Reading a minibinder interface on a sunflower GAF domain

The target is the NLP1-9 GAF domain-containing protein of the sunflower, Helianthus annuus. The sequence shown may be just one of its domains.

Target sequence: MTMALRYFIELGEKHVLAQVWAPVKNKGRYVLTTSGQLFVLDLKCTGLHQYKMASLMYSFSVDGETNGVLGLPARVFRQKLPEWTPNVQYYSDKEYQQLNHALSYDVHGTLALLVFEPSGQSCVGVLELILTSQKINYAPRLIKSARHLRLVALDTNDIISLH

The starting design is a 92-residue minibinder: GPDEDFINVVYELYQKAKKANVSLDKKIAMFEYLIHISKTFVERAEEMLRNPEKYGLTEEDIKLLKKLVKIAKEFIKIFEKEKKKLEEERAQ

Backbone model:
């Protein structure tokens, strides 16, 4: 199942941040970063701008240590399984390195989905949806409907310009 | 209002970006983000100012929005200068 990012762009006007994590090569290793990647965020969602800025501070190794503590985008990318929570409070700091930022900025629910290249054969990134407490009743419904989606990267779209 | 809140949060994020103890590449990404959202605000605000009736702007709304556009344009100049300094530092 494939869903266009356009749906998530429109959802972003309603206290949702959509951001993409993609692998970049750093000194012979791949890390996931959201720097320079597509995102959707209503200009007026000031708390989520704070969270987006915090996200730029993080890079997540996909090569992971054997003790099994990968960051959220890296787990999804490496294991090829979507991941979600209705409430980030249930993560530990090790499972969710941005936990303290999330709690400070009223982030409540999360959903992370795989993004595939157009043929559908290779995962090229992770789309992360960040939901505030103002969307708490919306998050379970969105997560239930979205967690089975296979997203396909579209060429050349600058989704940010819609806000 | 929400437009004023946006301008205030951009300034707050700028202060955080200056103080952040992160690599040069990450600082540059923070300023690229600040430039992008500020330019998006200006583009959207200028569209609204060209079509005030379409967006239901009062005379008071127009006056405020013009002021905020000026501030955002000054932010963009500051952020581009900061980004350029960091890019020069990285190149050394």
């Amino acid at each position: 199942m494939t869903m266009a990012l356009r749906y998530f762009i429109e959802l972003g006007e309603k206290h949702v941040l959509a951001q993409v994590w993609a692998p970049v090569k750093n000194k012979g290793r791949y890390v996931l970063t959201t720097s320079g990647q597509l995102f959707v965020l209503d200009l007026k969602c000031t708390g989520l701008h704070q969270y987006k800025m915090a996200s730029l501070m993080y890079s997540f190794s996909v090569d992971g240590e054997t003790n099994g503590v990968l960051g959220l985008p890296a787990r999804v990318f490496r294991q090829k399984l979507p991941e979600w929570t209705p409430n980030v409070q249930y993560y530990s700091d090790k499972e969710y390195q941005q936990l303290n930022h999330a709690l400070s900025y009223d982030v409540h629910g999360t959903l992370a989905l795989l993004v595939f290249e157009p043929s559908g054969q290779s995962c090229v990134g992770v789309l992360e949806l960040i939901l505030t407490s103002q969307k708490i009743n919306y998050a379970p419904r969105l997560i239930k409907s979205a967690r089975h989606l296979r997203l396909v990267a579209l060429d050349t779209n600058d989704i940010i310009s819609l806000h | 209002g929400p437009d004023e809140d946006f301008i205030n949060v951009v300034y707050e994020l700028y202060q955080k970006a200056k103080k952040a103890n992160v690599s040069l590449d990450k600082k540059i990404a923070m300023f690229e983000y600040l430039i992008h959202i500020s330019k998006t605000f200006v583009e959207r605000a200028e569209e609204m100012l060209r079509n005030p009736e379409k967006y239901g702007l009062t005379e008071e709304d127009i006056k405020l929005l013009k002021k905020l556009v000026k501030i955002a344009k000054e932010f963009i100049k500051i952020f581009e200068k900061e980004k350029k300094k960091l890019e020069e530092e990285r190149a050394q």

The site centers on a target helix carrying T46, H49, Q50, K52, M53, L56 and M57, flanked by loop residues F39, L43 and K44. The binder meets it mainly with its first and second helices. All structures and binding effects here are predictions from modelled interfaces, not measurements. Each mutant is made from, and compared with, the current lead, initially the starting design.

1. The substitution Y33F removes the hydroxyl from a tyrosine on binder helix 2 that lies against target F39, K52 and L56 and hydrogen-bonds to H49. Predicted affinity decreases sharply. The mutant cannot be placed reliably on the target. Since phenylalanine keeps the ring, the hydroxyl and its hydrogen bond are probably what is missed.

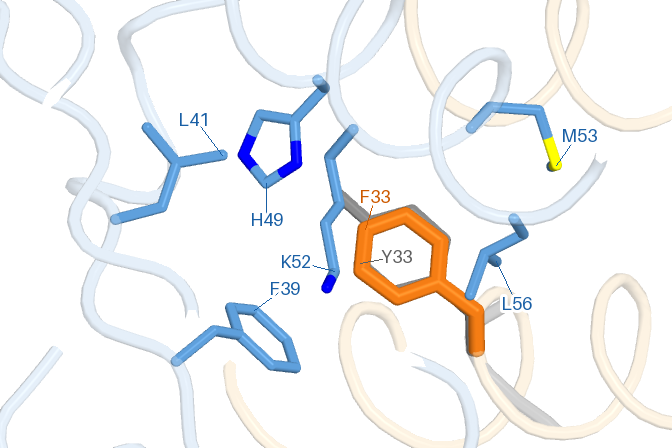
Y33F laid onto the lead's pose near target F39, H49, K52 and L56, with the old side chain gray, the new one orange and target residues blue. Here and below, any dashes link polar atoms that lie close in one sampled model; the description keeps to bonds found in a majority of the models.

2. Next door, L34S replaces a binder leucine that rests on target M53. This mutant ranks far worse, and no dependable bound arrangement emerges. A small, polar serine is likely a poor partner for methionine, and may also weaken the binder's own helical packing.

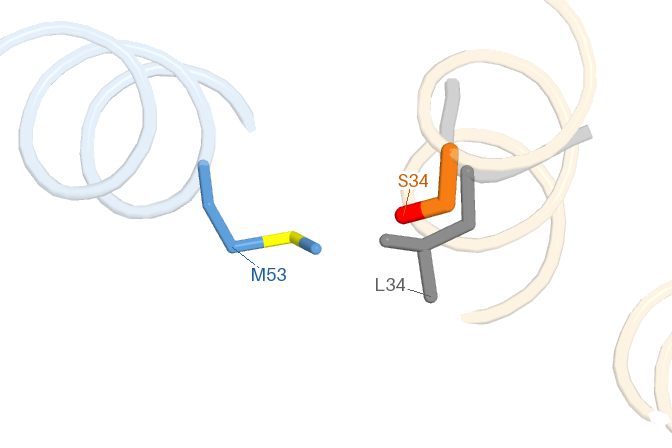
L34S laid onto the lead's pose, with target M53.

3. On binder helix 1, F6M exchanges a ring that contacts target L43 for a flexible chain. The mutant is predicted to bind much more weakly. Methionine still reaches L43 and adds H49, and binder Y33 picks up M53, but binder V22 loses M57 and I37 loses H49. A flat ring may seat the helices better than a flexible chain does.

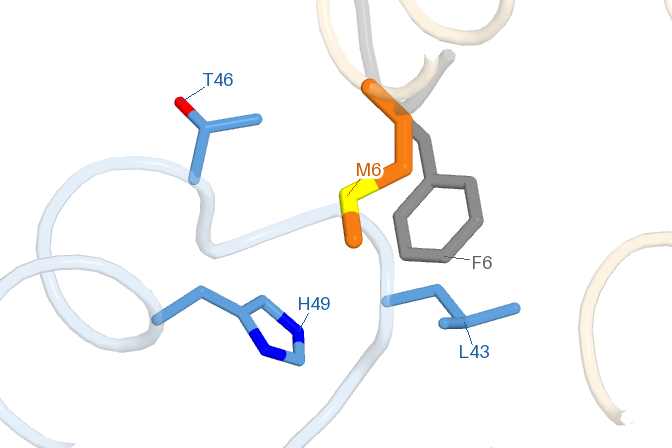
F6M with target L43, T46 and H49.

4. V22F enlarges a valine in the loop between the binder's first two helices, where it touches target M57. It comes out far behind in the prediction. Its position on the target is uncertain, so the new contacts are unknown, but the ring may be too bulky for this corner.

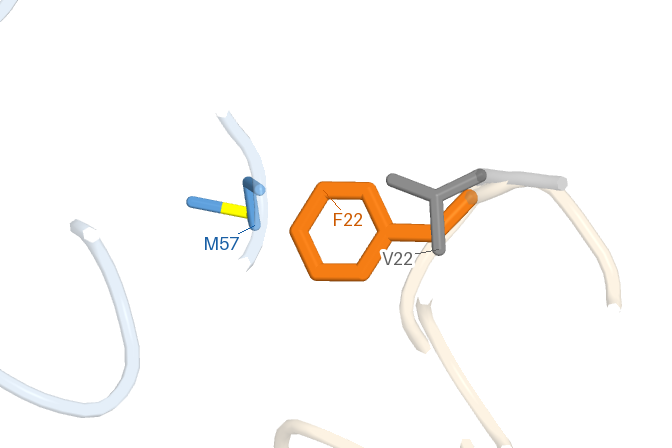
V22F laid onto the lead's pose, with target M57.

5. F6Y adds a hydroxyl to the binder ring that sits against target L43. Predicted affinity falls steeply. The tyrosine makes no consistent target contact. Binder D5 gains target K44 and V9 gains H49, while binder M30, L34 and I37 lose L56, M53 and H49, respectively. The longer side chain perhaps fits poorly and shifts the interface.

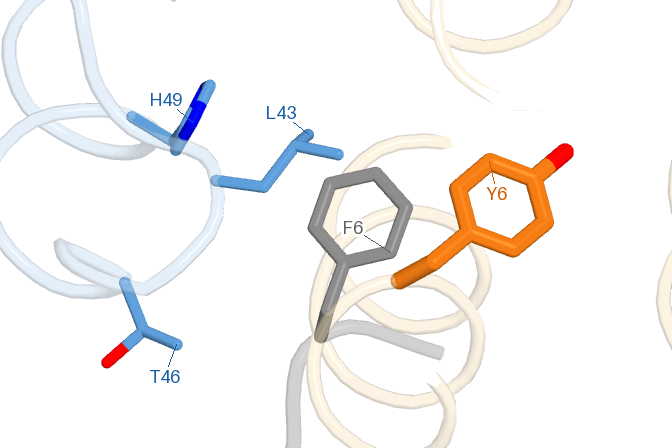
F6Y with target L43, T46 and H49.

6. L13A trims a leucine on binder helix 1 that spans target H49, Q50 and M53. The mutant is predicted to bind far worse. Alanine keeps only M53. Binder E12 also loses its hydrogen bond to Q50 and V22 loses M57, although Y33 gains M53 and I37 gains L43. Leucine likely fills a central space that a methyl group cannot.

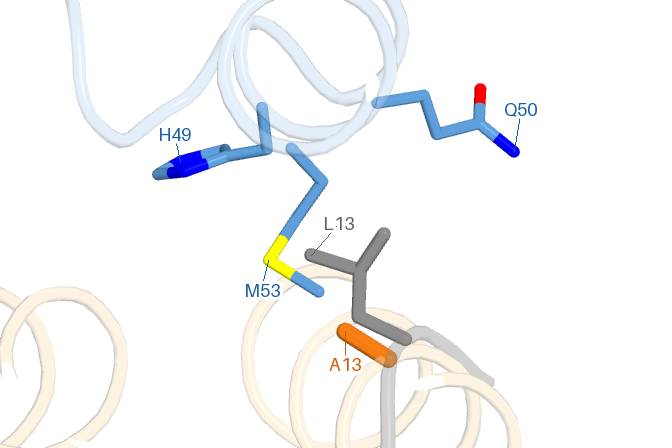
L13A with target H49, Q50 and M53.

7. Y33H puts a smaller, polar ring in place of the binder tyrosine that contacts target F39, K52 and L56 and bonds to H49. It ranks much worse, with no trustworthy placement on the target. Histidine can form hydrogen bonds, but probably lacks tyrosine's reach and packing surface.

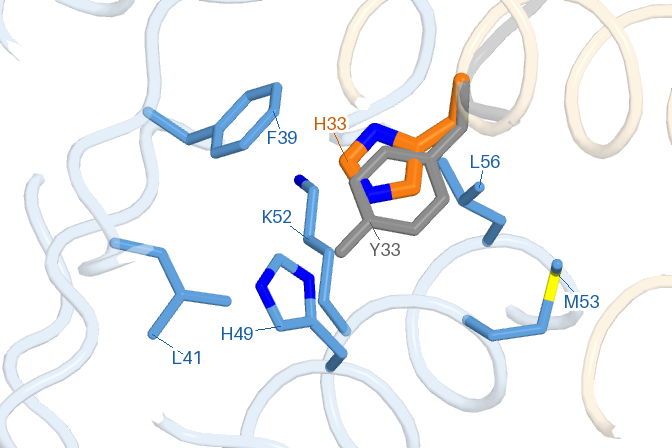
Y33H laid onto the lead's pose, with target F39, H49, K52 and L56.

8. Near the start of binder helix 1, D3Y replaces an aspartate that only grazes target K44. Predicted affinity decreases. Tyrosine makes equally little contact, so the contacts do not explain the result. Losing a negative charge near a lysine and the helix's amino end is one possible cause.

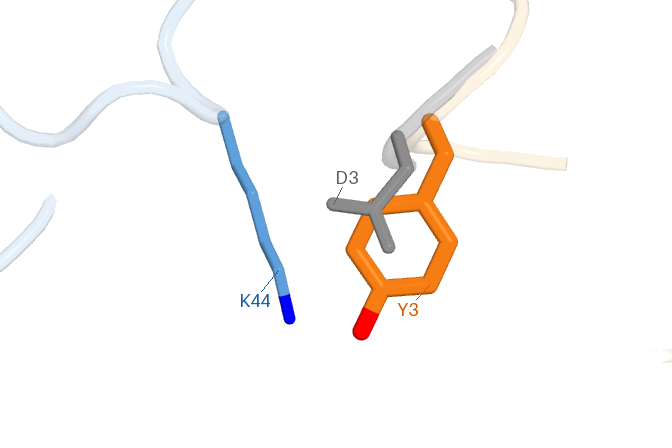
D3Y with target K44.

9. K26Q changes a lysine on binder helix 2 that leans on target M57 and hydrogen-bonds to its backbone. The mutant is predicted to bind more tightly and becomes the current lead. Glutamine keeps the backbone bond but gives up the packing, and binder A29 now meets target S35. A shorter, neutral side chain may make that bond with less cost for shedding water, while letting the helix settle closer.

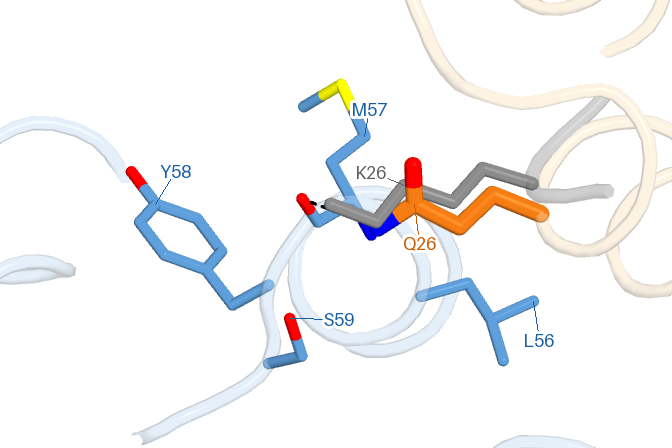
K26Q with target L56, M57, Y58 and S59.

10. V9N places an amide on binder helix 1 where, in the current lead, valine touches target T46. This mutant comes out ahead in the prediction, so the lead now carries both K26Q and V9N. Asparagine stays against T46 and hydrogen-bonds to its backbone and to Q50, while binder Y33 gains a bond to the H49 backbone. The amide likely satisfies polar groups that valine could only cover.

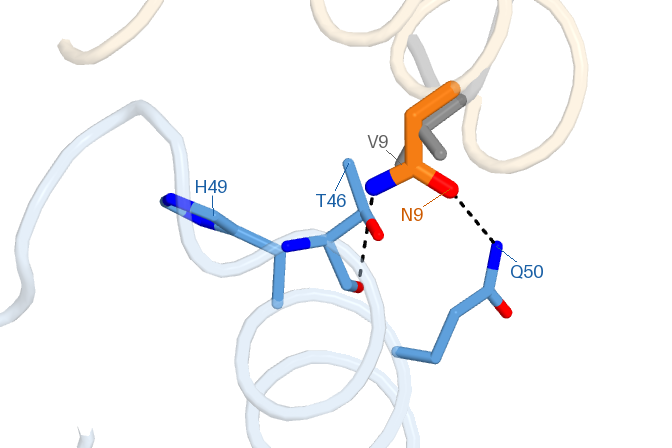
V9N with target T46, H49 and Q50.

11. F6H swaps the binder phenylalanine against target L43 for a smaller ring. Predicted affinity is essentially unchanged, and the lead stays. Histidine keeps the L43 contact and bonds to its backbone, but binder Y33 loses its packing against H49. Taken with F6M and F6Y, this suggests a preference for a compact ring, though those mutants were made in the starting design.

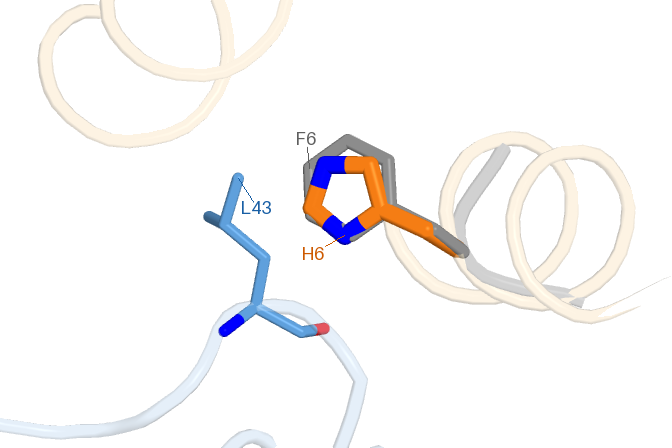
F6H with target L43.

12. E12K reverses the charge of a residue on binder helix 1 that hydrogen-bonds to target Q50. The mutant ranks about level with the lead and is not kept. Lysine loses the bond and merely brushes Q50. That bond seems dispensable, perhaps because binder N9 and K16 also engage Q50.

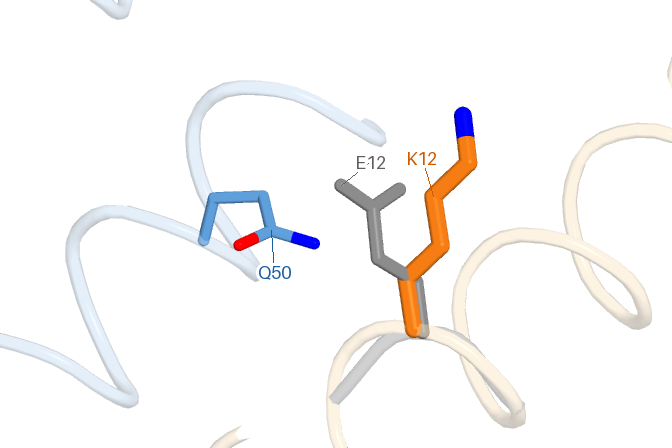
E12K with target Q50.

13. A29L enlarges the alanine on binder helix 2 that nestles against target S35. The mutant is predicted to bind far more weakly, and its bound position is unresolved. The helix probably passes too close to the target here to admit a leucine.

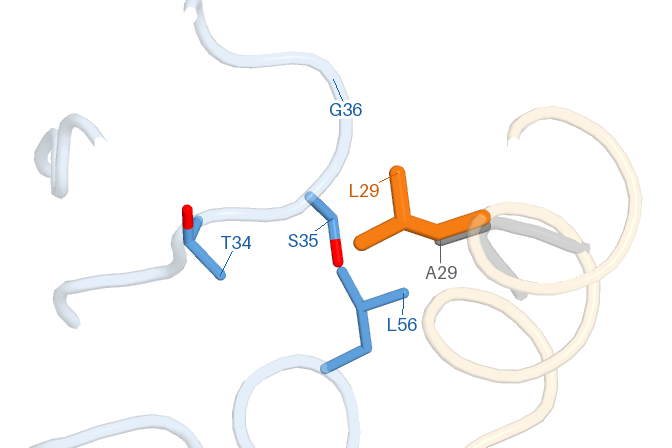
A29L laid onto the lead's pose, with target T34, S35, G36 and L56.

14. Y33N replaces a binder tyrosine that now contacts target F39, H49, K52, M53 and L56 and bonds to both the side chain and backbone of H49. Predicted affinity drops greatly, and no reliable complex results. As with phenylalanine and histidine, the likely problem is that asparagine cannot supply a broad ring and a far-reaching polar tip together.

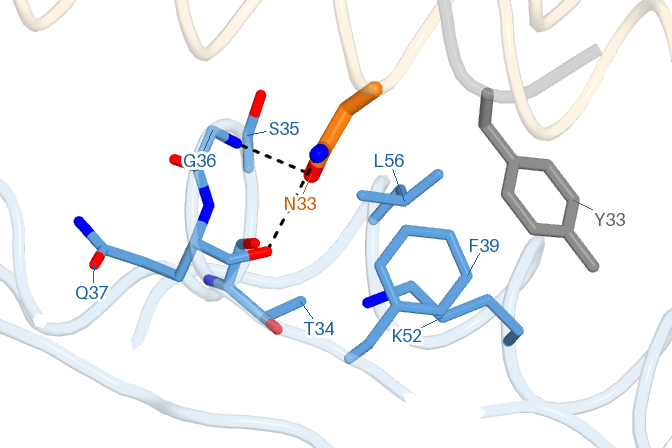
Y33N with target S35, F39, K52 and L56.

15. On binder helix 2, R44K substitutes lysine for an arginine that, in the current lead, lies against target L43. The prediction shows no real difference, and arginine is retained. Lysine scarcely reaches L43, and binder Y33 loses its bond to the H49 backbone. Neither interaction appears decisive in this setting.

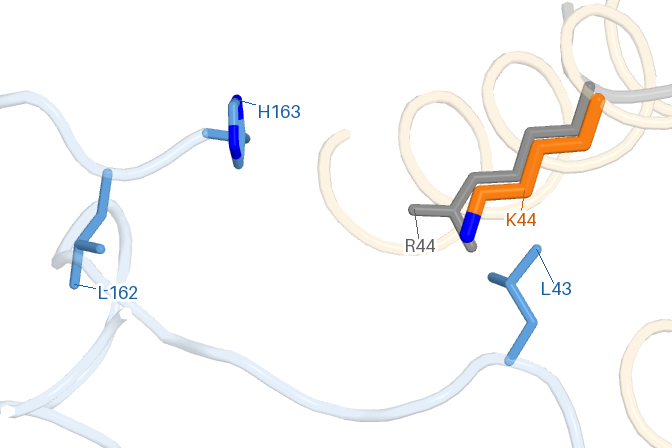
R44K with target L43, L162 and H163.

The best design overall carries K26Q and V9N. It ranks far better than the start, and its interface is predicted with confidence.

Final sequence: GPDEDFINNVYELYQKAKKANVSLDQKIAMFEYLIHISKTFVERAEEMLRNPEKYGLTEEDIKLLKKLVKIAKEFIKIFEKEKKKLEEERAQ

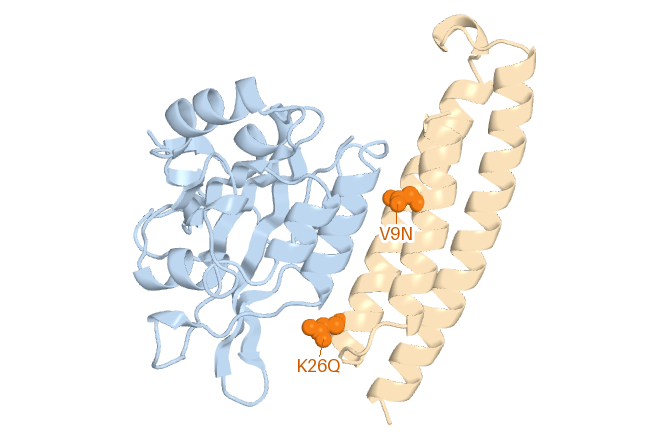
The final complex, with the target pale blue, the binder pale orange and the side chains that differ from the start as orange spheres.

For this target, the predictions favor a hydrophobic center with well-placed polar groups. Binder position 33 calls for tyrosine, which spans the surface from target F39 to L56 and bonds to H49. Leucines at binder positions 13 and 34 cover target M53, and position 6 suits phenylalanine or, in the later lead, histidine against target L43. Binder M30 and I37 also line this surface but were not varied.

Around that center, the predictions favor neutral amides that reach the target's backbone: asparagine at binder position 9 for target T46 and the nearby Q50 side chain, and glutamine at position 26 for target M57. Binder positions 12 and 44 tolerate lysine without predicted gain. The changes to avoid are replacing binder Y33, shrinking L13 or L34, adding bulk at V22 or A29, putting methionine or tyrosine at position 6 and, less severely, exchanging D3 for tyrosine.